Mutations in an antibody Fv modelled against a Streptomyces serine/threonine protein kinase

A surface that mixes aromatic rings with acids, amides and exposed backbone poses a double problem: a binder has to cover the nonpolar groups while replacing the hydrogen bonds to water that the polar groups give up. The site considered here, built from strands and loops, was of this kind. It belonged to a serine/threonine protein kinase from an unclassified Streptomyces, and the sequence used may represent a single domain.

Target sequence: MRLRRPASTAAAAVAIAAATALAASPAHAAEQWITFSYESPSGGWGYSTVTTGTSLKQLTCDQGTPDGLRTVSHLTMPNGNVHTLHASQGSGKCIDGSYSPMRGTYTLRVCLRNGAYGTDRHCDQNTFQY

Starting antibody Fv: VH: QVQLQESGPGLVAPSQSLSITCTVSGFSLTRYVVNWVRQPPGKGLEWLGMITGQGSTYYNSALKSRLSISKDNSKSQVFLKMNSLHTDDTARYYCARGGFMGLGYWGQGTTLTVSS VL: DIVLTQSPASLSASVGETVTITCRASGNINRNLAWYQQKQGKSPQLLVYYASKLADGVPSRFSGSGSGTQYSLKINSLQPDDFGSYYCQHRFRLPITFGGGTKLEIK

Co-folded model of the target and the binder:
Amino acid sequence: MRLRRPASTAAAAVAIAAATALAASPAHAAEQWITFSYESPSGGWGYSTVTTGTSLKQLTCDQGTPDGLRTVSHLTMPNGNVHTLHASQGSGKCIDGSYSPMRGTYTLRVCLRNGAYGTDRHCDQNTFQY
Amino acid sequence: QVQLQESGPGLVAPSQSLSITCTVSGFSLTRYVVNWVRQPPGKGLEWLGMITGQGSTYYNSALKSRLSISKDNSKSQVFLKMNSLHTDDTARYYCARGGFMGLGYWGQGTTLTVSS
Amino acid sequence: DIVLTQSPASLSASVGETVTITCRASGNINRNLAWYQQKQGKSPQLLVYYASKLADGVPSRFSGSGSGTQYSLKINSLQPDDFGSYYCQHRFRLPITFGGGTKLEIK
């Protein structure tokens, strides 16, 4: 049965869209979530994404006006483990990590920080189910 | 002053490919995300994809197999390419700068007509 | 993918009236919702971000609210310049999607 149907735009995102996972889609297409920091007074900000697949990928990127702050993301896994990434190479630069995927509740928190040991500031977070 | 301007071919035949250029000024492409959005005549807005400061790309799932976004940071240009055009791809195509607040800066858009 | 359903699809109102446009998400988007205004023949312009924060230069007669899956844009004391189309958009997960739009026309 090939229900390429519905092609209805309501389903359009489902048909091809579910396929951000290309030709070799697993049983379920890759899913992605994003969290942004708030902007600093100097105009710096950052974001992080989580992408599912054969591995779980956490990407963290520093953005905006260069202000000397780094972007720091904290990914809390369903089992409670926390993965922290520092995008410290300047505005427009990213860092990533990869982990074993697991089902459950995730929290992705993104902050700005002055130096590796500074206080997290301008944070925001999102909680999502996988 | 932040500005974005789209330029493209205007009219293209079905099954051909589209290339639209977004030329930006007033900000660096290494520090901001640029989004592509289209609007068919009389219809709503459809997000096509984005390219980040680092060059990572993300696409509308329904169109991903036909889309490619790239950029040249030194020329301040972002490129949208779409293959295998259909008449349904007739629309006004916009580029927009993404930031913390969302899509705060938009180009004027360029119209693509896909017709024999 | 998150589907955003706007209602009403079209709305007629008079100058001075107050109107409310709604946007319902197919899943929780944690207030990661923006509203855009598009005047006829023009590019969209950002009005509201993070559900309730006004973009720079947006008059205070515009207000956004909501959480979870239910969001609203309210326009108090409609002005002639407010007529046009309004779109919600989320940035909670990829792909980013827009609502279908609400056309606001002068009665």

All structures and outcomes below were computed predictions, and none was measured in a laboratory. HC and LC mark the antibody's heavy and light chains, and numbering is sequential along each chain rather than by an antibody convention. Each candidate was made from the best design so far and compared with it.

(1) HC Gly99Thr, in CDR-H3, raised predicted affinity. The glycine had only grazed target Trp45, whereas the threonine packed against it, and the pose of the antibody shifted. A short, branched side chain probably supplied surface that the indole ring had lacked, although a stiffer loop may also have helped. The mutation was carried forward.

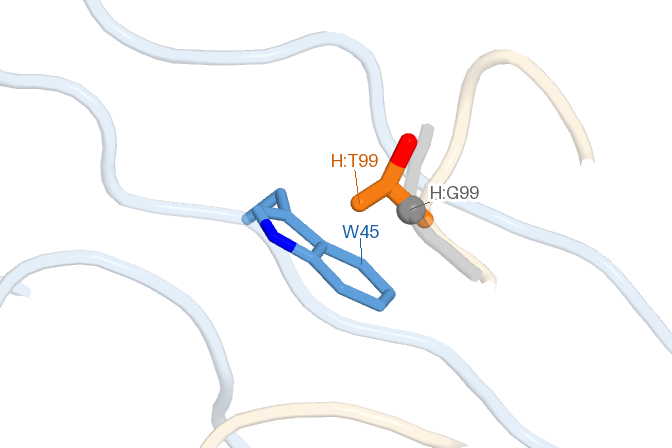
HC Gly99Thr beside target Trp45, with the old side chain in gray, the new one in orange and the target in blue. Here and below, any dashes link polar atoms that lie close in one sampled model; the discussion ignores those that don't recur across predictions.

(2) With HC Gly102Gln, further along CDR-H3, predicted affinity fell. Neither residue made a lasting contact with the target. The pose nevertheless moved, bringing HC Gln54 against target Gly92 and separating HC Phe100 from target Trp45. The effect was presumably indirect, perhaps because glycine allowed a loop shape less accessible to glutamine. The glycine was retained.

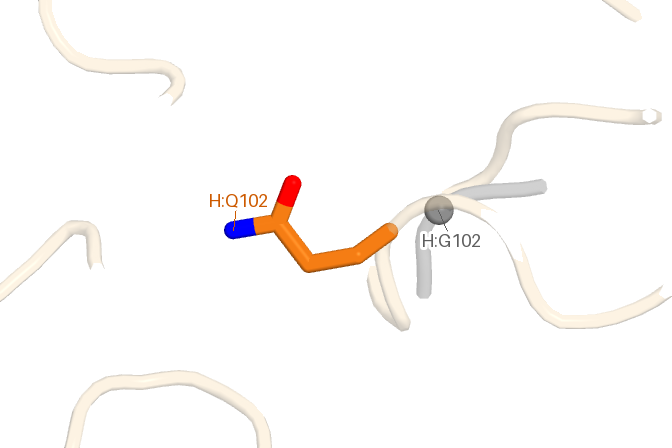
HC Gly102Gln, with no target residue near enough to be drawn.

(3) LC Arg93Tyr, in CDR-L3, lowered predicted affinity sharply. The arginine had lain against target Glu31 and Trp33 and formed a salt bridge with the glutamate. The tyrosine candidate could not be placed reliably on the target, so its contacts were unknown. Loss of the positive charge opposite an acid was a plausible cause, and the mutation was discarded.

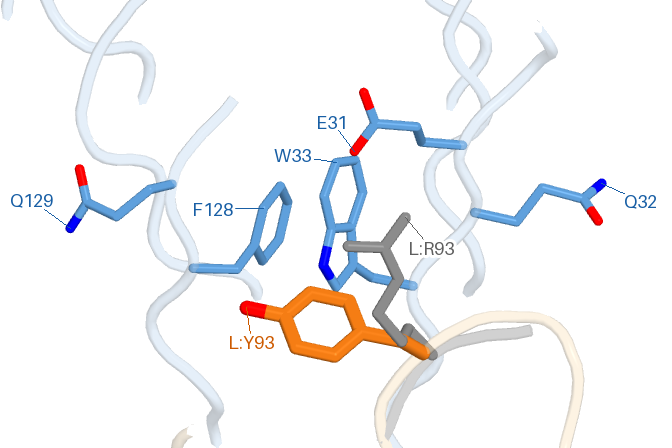
LC Arg93Tyr laid onto the earlier design's pose, with target Glu31, Gln32, Trp33, Phe128 and Gln129.

(4) HC Phe100Pro, in CDR-H3, produced a large rise in predicted affinity. The phenylalanine had rested on target Phe36, Glu39 and Trp45. In a shifted pose, proline kept these partners and added target Ser37. Its compact ring restricts the backbone and stacks well on aromatic faces, which may have let the loop settle more closely into this patch. The candidate became the best design so far.

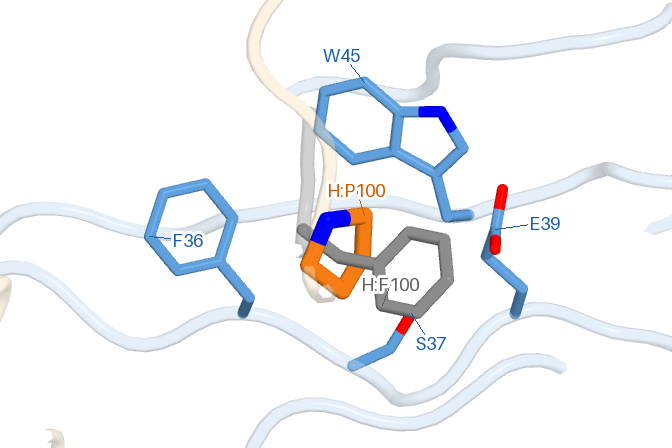
HC Phe100Pro among target Phe36, Ser37, Glu39 and Trp45.

(5) After LC Arg93Lys, in CDR-L3, predicted affinity rose. Lysine reproduced the arginine's packing against target Glu31 and Trp33, as well as its salt bridge to the glutamate. Together with the tyrosine result, this suggested that a positive charge suited the position. The contacts did not explain why lysine was preferred to arginine. The lysine was kept.

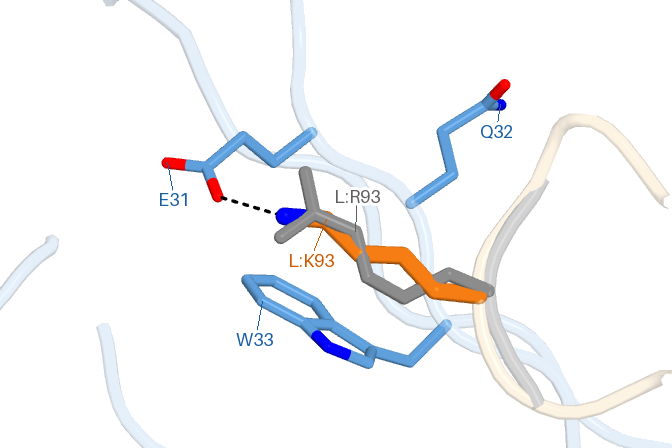
LC Arg93Lys with target Glu31, Gln32 and Trp33.

(6) LC Asn32Arg, in CDR-L1, caused a steep fall in predicted affinity. The asparagine had been hydrogen-bonded to target Asn126. Arginine instead packed against that residue, formed a salt bridge with target Asp124 and hydrogen-bonded to the backbone of target Gln125. Meanwhile, LC Tyr50 lost its hydrogen bond to the backbone of target Ser37. The new interactions apparently did not repay the cost of fitting a longer side chain into an existing polar network, and the asparagine stayed.

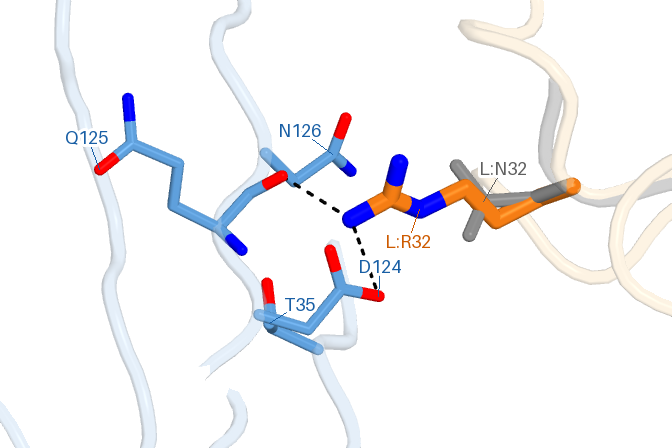
LC Asn32Arg near target Thr35, Asp124, Gln125 and Asn126.

(7) For HC Gly98Gln, in CDR-H3, predicted affinity fell greatly. Glycine had made only marginal contact with target Trp45. Glutamine reached target Phe36, and HC Tyr32 gained hydrogen bonds to the side chain and backbone of target Thr65. However, packing was lost between HC Pro100 and target Phe36, HC Thr99 and target Trp45, and HC Thr52 and target Tyr47. The added bulk seemed to displace better-placed residues from the aromatic surface, and the mutation was dropped.

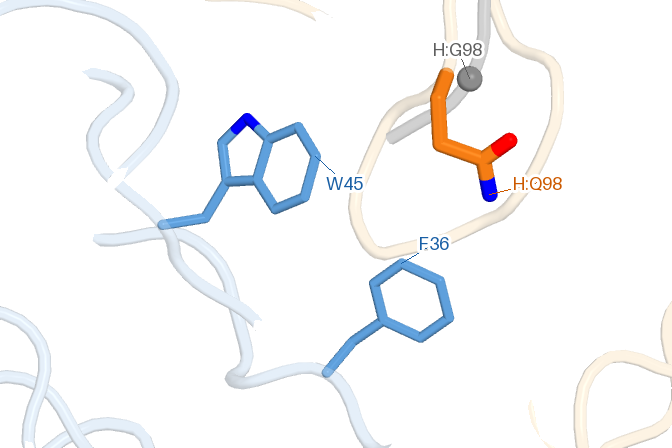
HC Gly98Gln with target Phe36 and Trp45.

(8) LC Asn30Arg, in CDR-L1, sent predicted affinity far lower. The asparagine had both packed against target Asn126 and hydrogen-bonded to it. Arginine touched target Asn126 and Thr127 but made no hydrogen bond or salt bridge. A well-matched amide had probably been exchanged for a charge without a partner. The best design so far was unchanged.

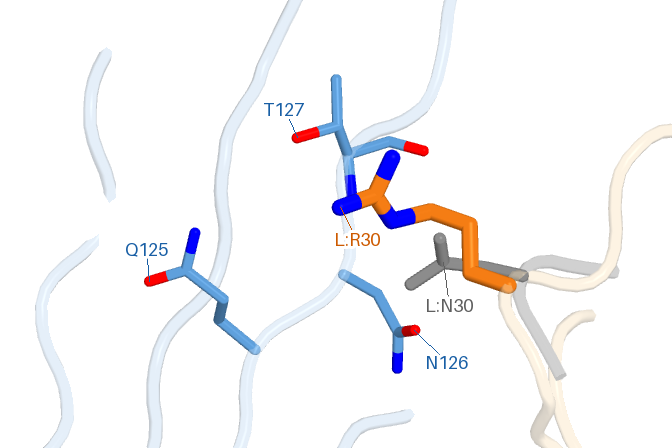
LC Asn30Arg beside target Gln125, Asn126 and Thr127.

(9) LC Phe92Tyr, in CDR-L3, left predicted affinity about the same. Both residues lay against target Trp33 and Asn126 and made a main-chain hydrogen bond with the backbone of target Ile34. Tyrosine gained a hydrogen bond to the backbone of target Thr127 but gave up contact with target Phe128. These changes may have roughly cancelled, and phenylalanine was retained.

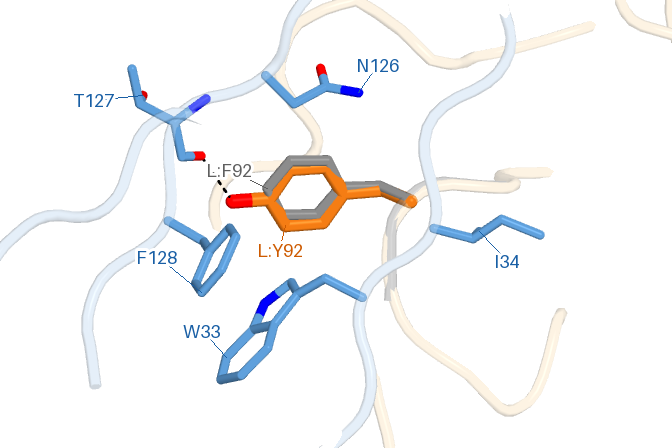
LC Phe92Tyr among target Trp33, Ile34, Asn126, Thr127 and Phe128.

(10) With HC Tyr58Asn, in CDR-H2, predicted affinity rose. The tyrosine had leaned on target Gln32, while the smaller asparagine formed a hydrogen bond with it. LC Leu94 also gained packing against target Ile34. An amide can both donate and accept hydrogen bonds, which likely made it a better partner for the glutamine than the ring had been. The mutation was carried forward.

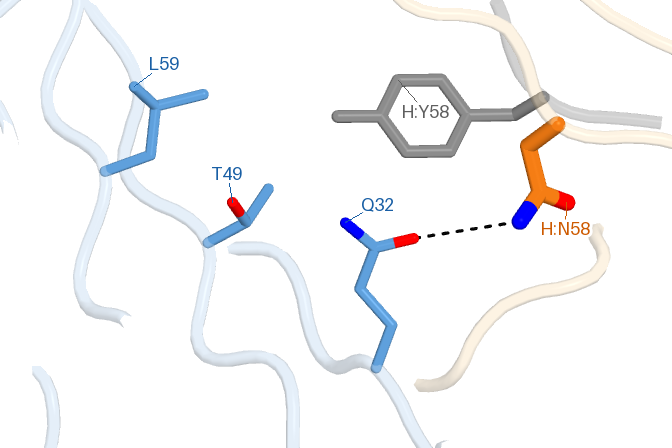
HC Tyr58Asn with target Gln32, Thr49 and Leu59.

(11) HC Pro100Leu, in CDR-H3, brought a large fall in predicted affinity. Of the proline's target partners, leucine kept Phe36 but lost Ser37, Glu39 and Trp45, meeting Tyr38 instead. The pose shifted, and LC Tyr50 gained packing and a hydrogen bond with target Asp124. In exchange, HC Thr52, LC Phe92 and LC Leu94 came away from target Tyr47, Phe128 and Ile34, respectively. Nonpolar character alone thus appeared unable to replace the shape of proline, which was kept.

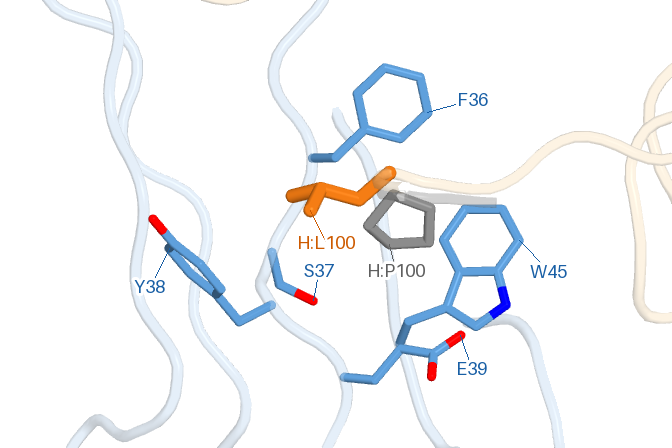
HC Pro100Leu among target Phe36, Ser37, Tyr38, Glu39 and Trp45.

(12) After LC Tyr50Met, in CDR-L2, predicted affinity was essentially unchanged. The tyrosine had packed against target Tyr38, whereas methionine only brushed that residue and target Asp124. This ring-to-ring contact therefore seemed to contribute little on balance. The mutation was not adopted.

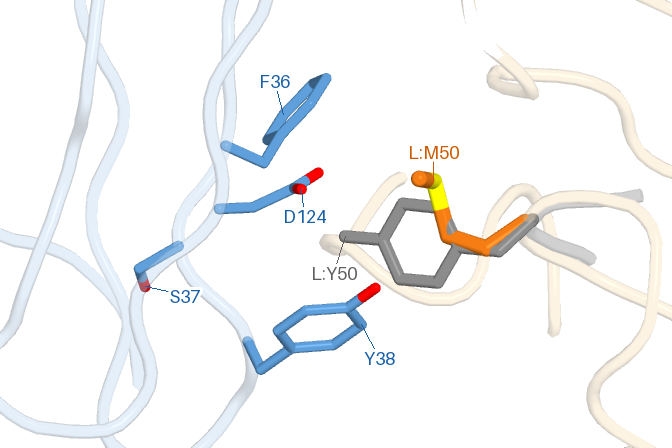
LC Tyr50Met near target Phe36, Ser37, Tyr38 and Asp124.

(13) HC Asn58Leu, in CDR-H2, lowered predicted affinity. Leucine is close to asparagine in size but lacks its amide, and the hydrogen bond to target Gln32 gave way to a glancing contact. LC Leu94 and LC Lys53 lost their packing against target Ile34 and Tyr38, respectively, and a backbone hydrogen bond from HC Tyr32 to target Gln63 disappeared. Since asparagine had outperformed both tyrosine and leucine, its hydrogen bond was a likelier explanation than size alone. It remained in place.

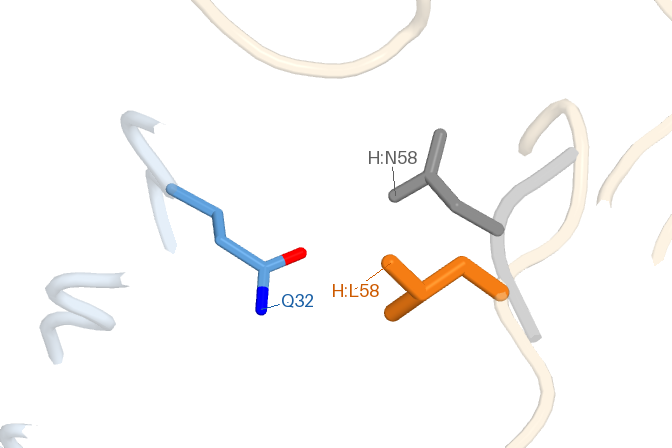
HC Asn58Leu beside target Gln32.

(14) With HC Pro100His, in CDR-H3, predicted affinity fell sharply. Histidine contacted target Phe36 and Glu39 but lacked the proline's contacts with target Ser37 and Trp45. HC Thr52 also parted from target Tyr47, and LC Leu94 from target Ile34. Like phenylalanine and leucine, histidine is larger than proline and leaves the backbone freer, and either property could have been responsible. The mutation was discarded.

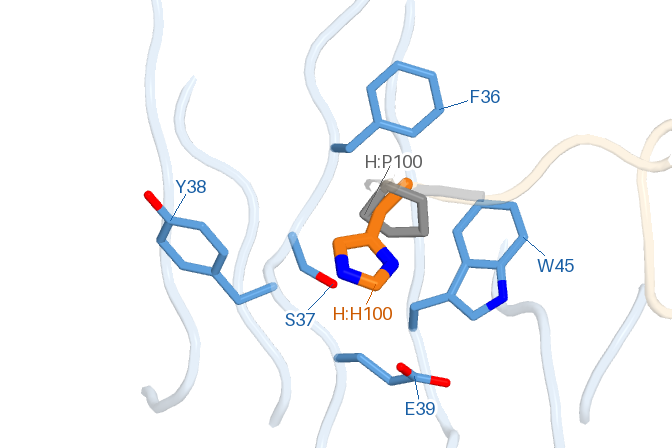
HC Pro100His among target Phe36, Ser37, Tyr38, Glu39 and Trp45.

The best design overall was candidate 10, which carried HC Tyr58Asn/Gly99Thr/Phe100Pro and LC Arg93Lys. Its predicted affinity was far above that of the starting antibody, and its interface was modelled with confidence.

Final sequence: VH: QVQLQESGPGLVAPSQSLSITCTVSGFSLTRYVVNWVRQPPGKGLEWLGMITGQGSTNYNSALKSRLSISKDNSKSQVFLKMNSLHTDDTARYYCARGTPMGLGYWGQGTTLTVSS VL: DIVLTQSPASLSASVGETVTITCRASGNINRNLAWYQQKQGKSPQLLVYYASKLADGVPSRFSGSGSGTQYSLKINSLQPDDFGSYYCQHRFKLPITFGGGTKLEIK

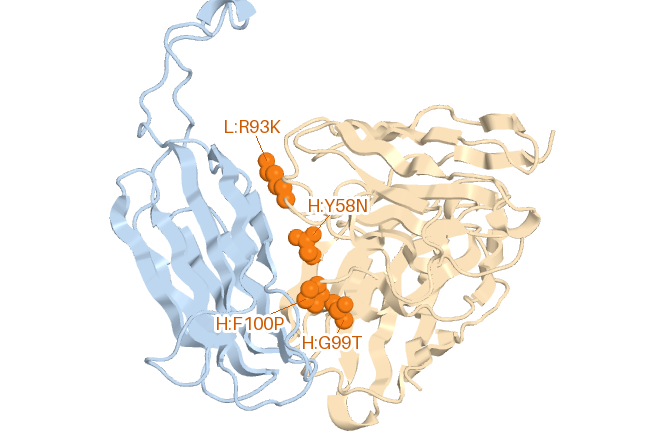
The whole final complex, with the target in pale blue, the antibody in pale orange and the side chains that differ from the start as orange spheres.

Taken together, the predictions favored a compact CDR-H3 against target Phe36 and Trp45, with threonine at HC 99, proline at HC 100, and glycine rather than glutamine at HC 98 and HC 102. In CDR-L3 they favored a positive charge at LC 93, preferably lysine, opposite target Glu31, and accepted either phenylalanine or tyrosine at LC 92 against target Trp33. Backbone hydrogen bonds from LC Phe92 and LC Leu94 to target Ile34 and Gln32 were present in both the starting and final designs, as was one between HC Arg31 and target Gly64, although their contributions were not isolated.

At the polar parts of the site, the predictions favored short amides: asparagine at HC 58 for target Gln32, and at LC 30 and LC 32 beside target Asn126 and Thr127. LC 50 tolerated methionine in place of tyrosine. The changes they disfavored were arginine in place of the CDR-L1 asparagines, leucine at HC 58, tyrosine at LC 93 and the larger residues tried at HC 100. New salt bridges or hydrogen bonds did not raise predicted affinity when established contacts were lost in making them.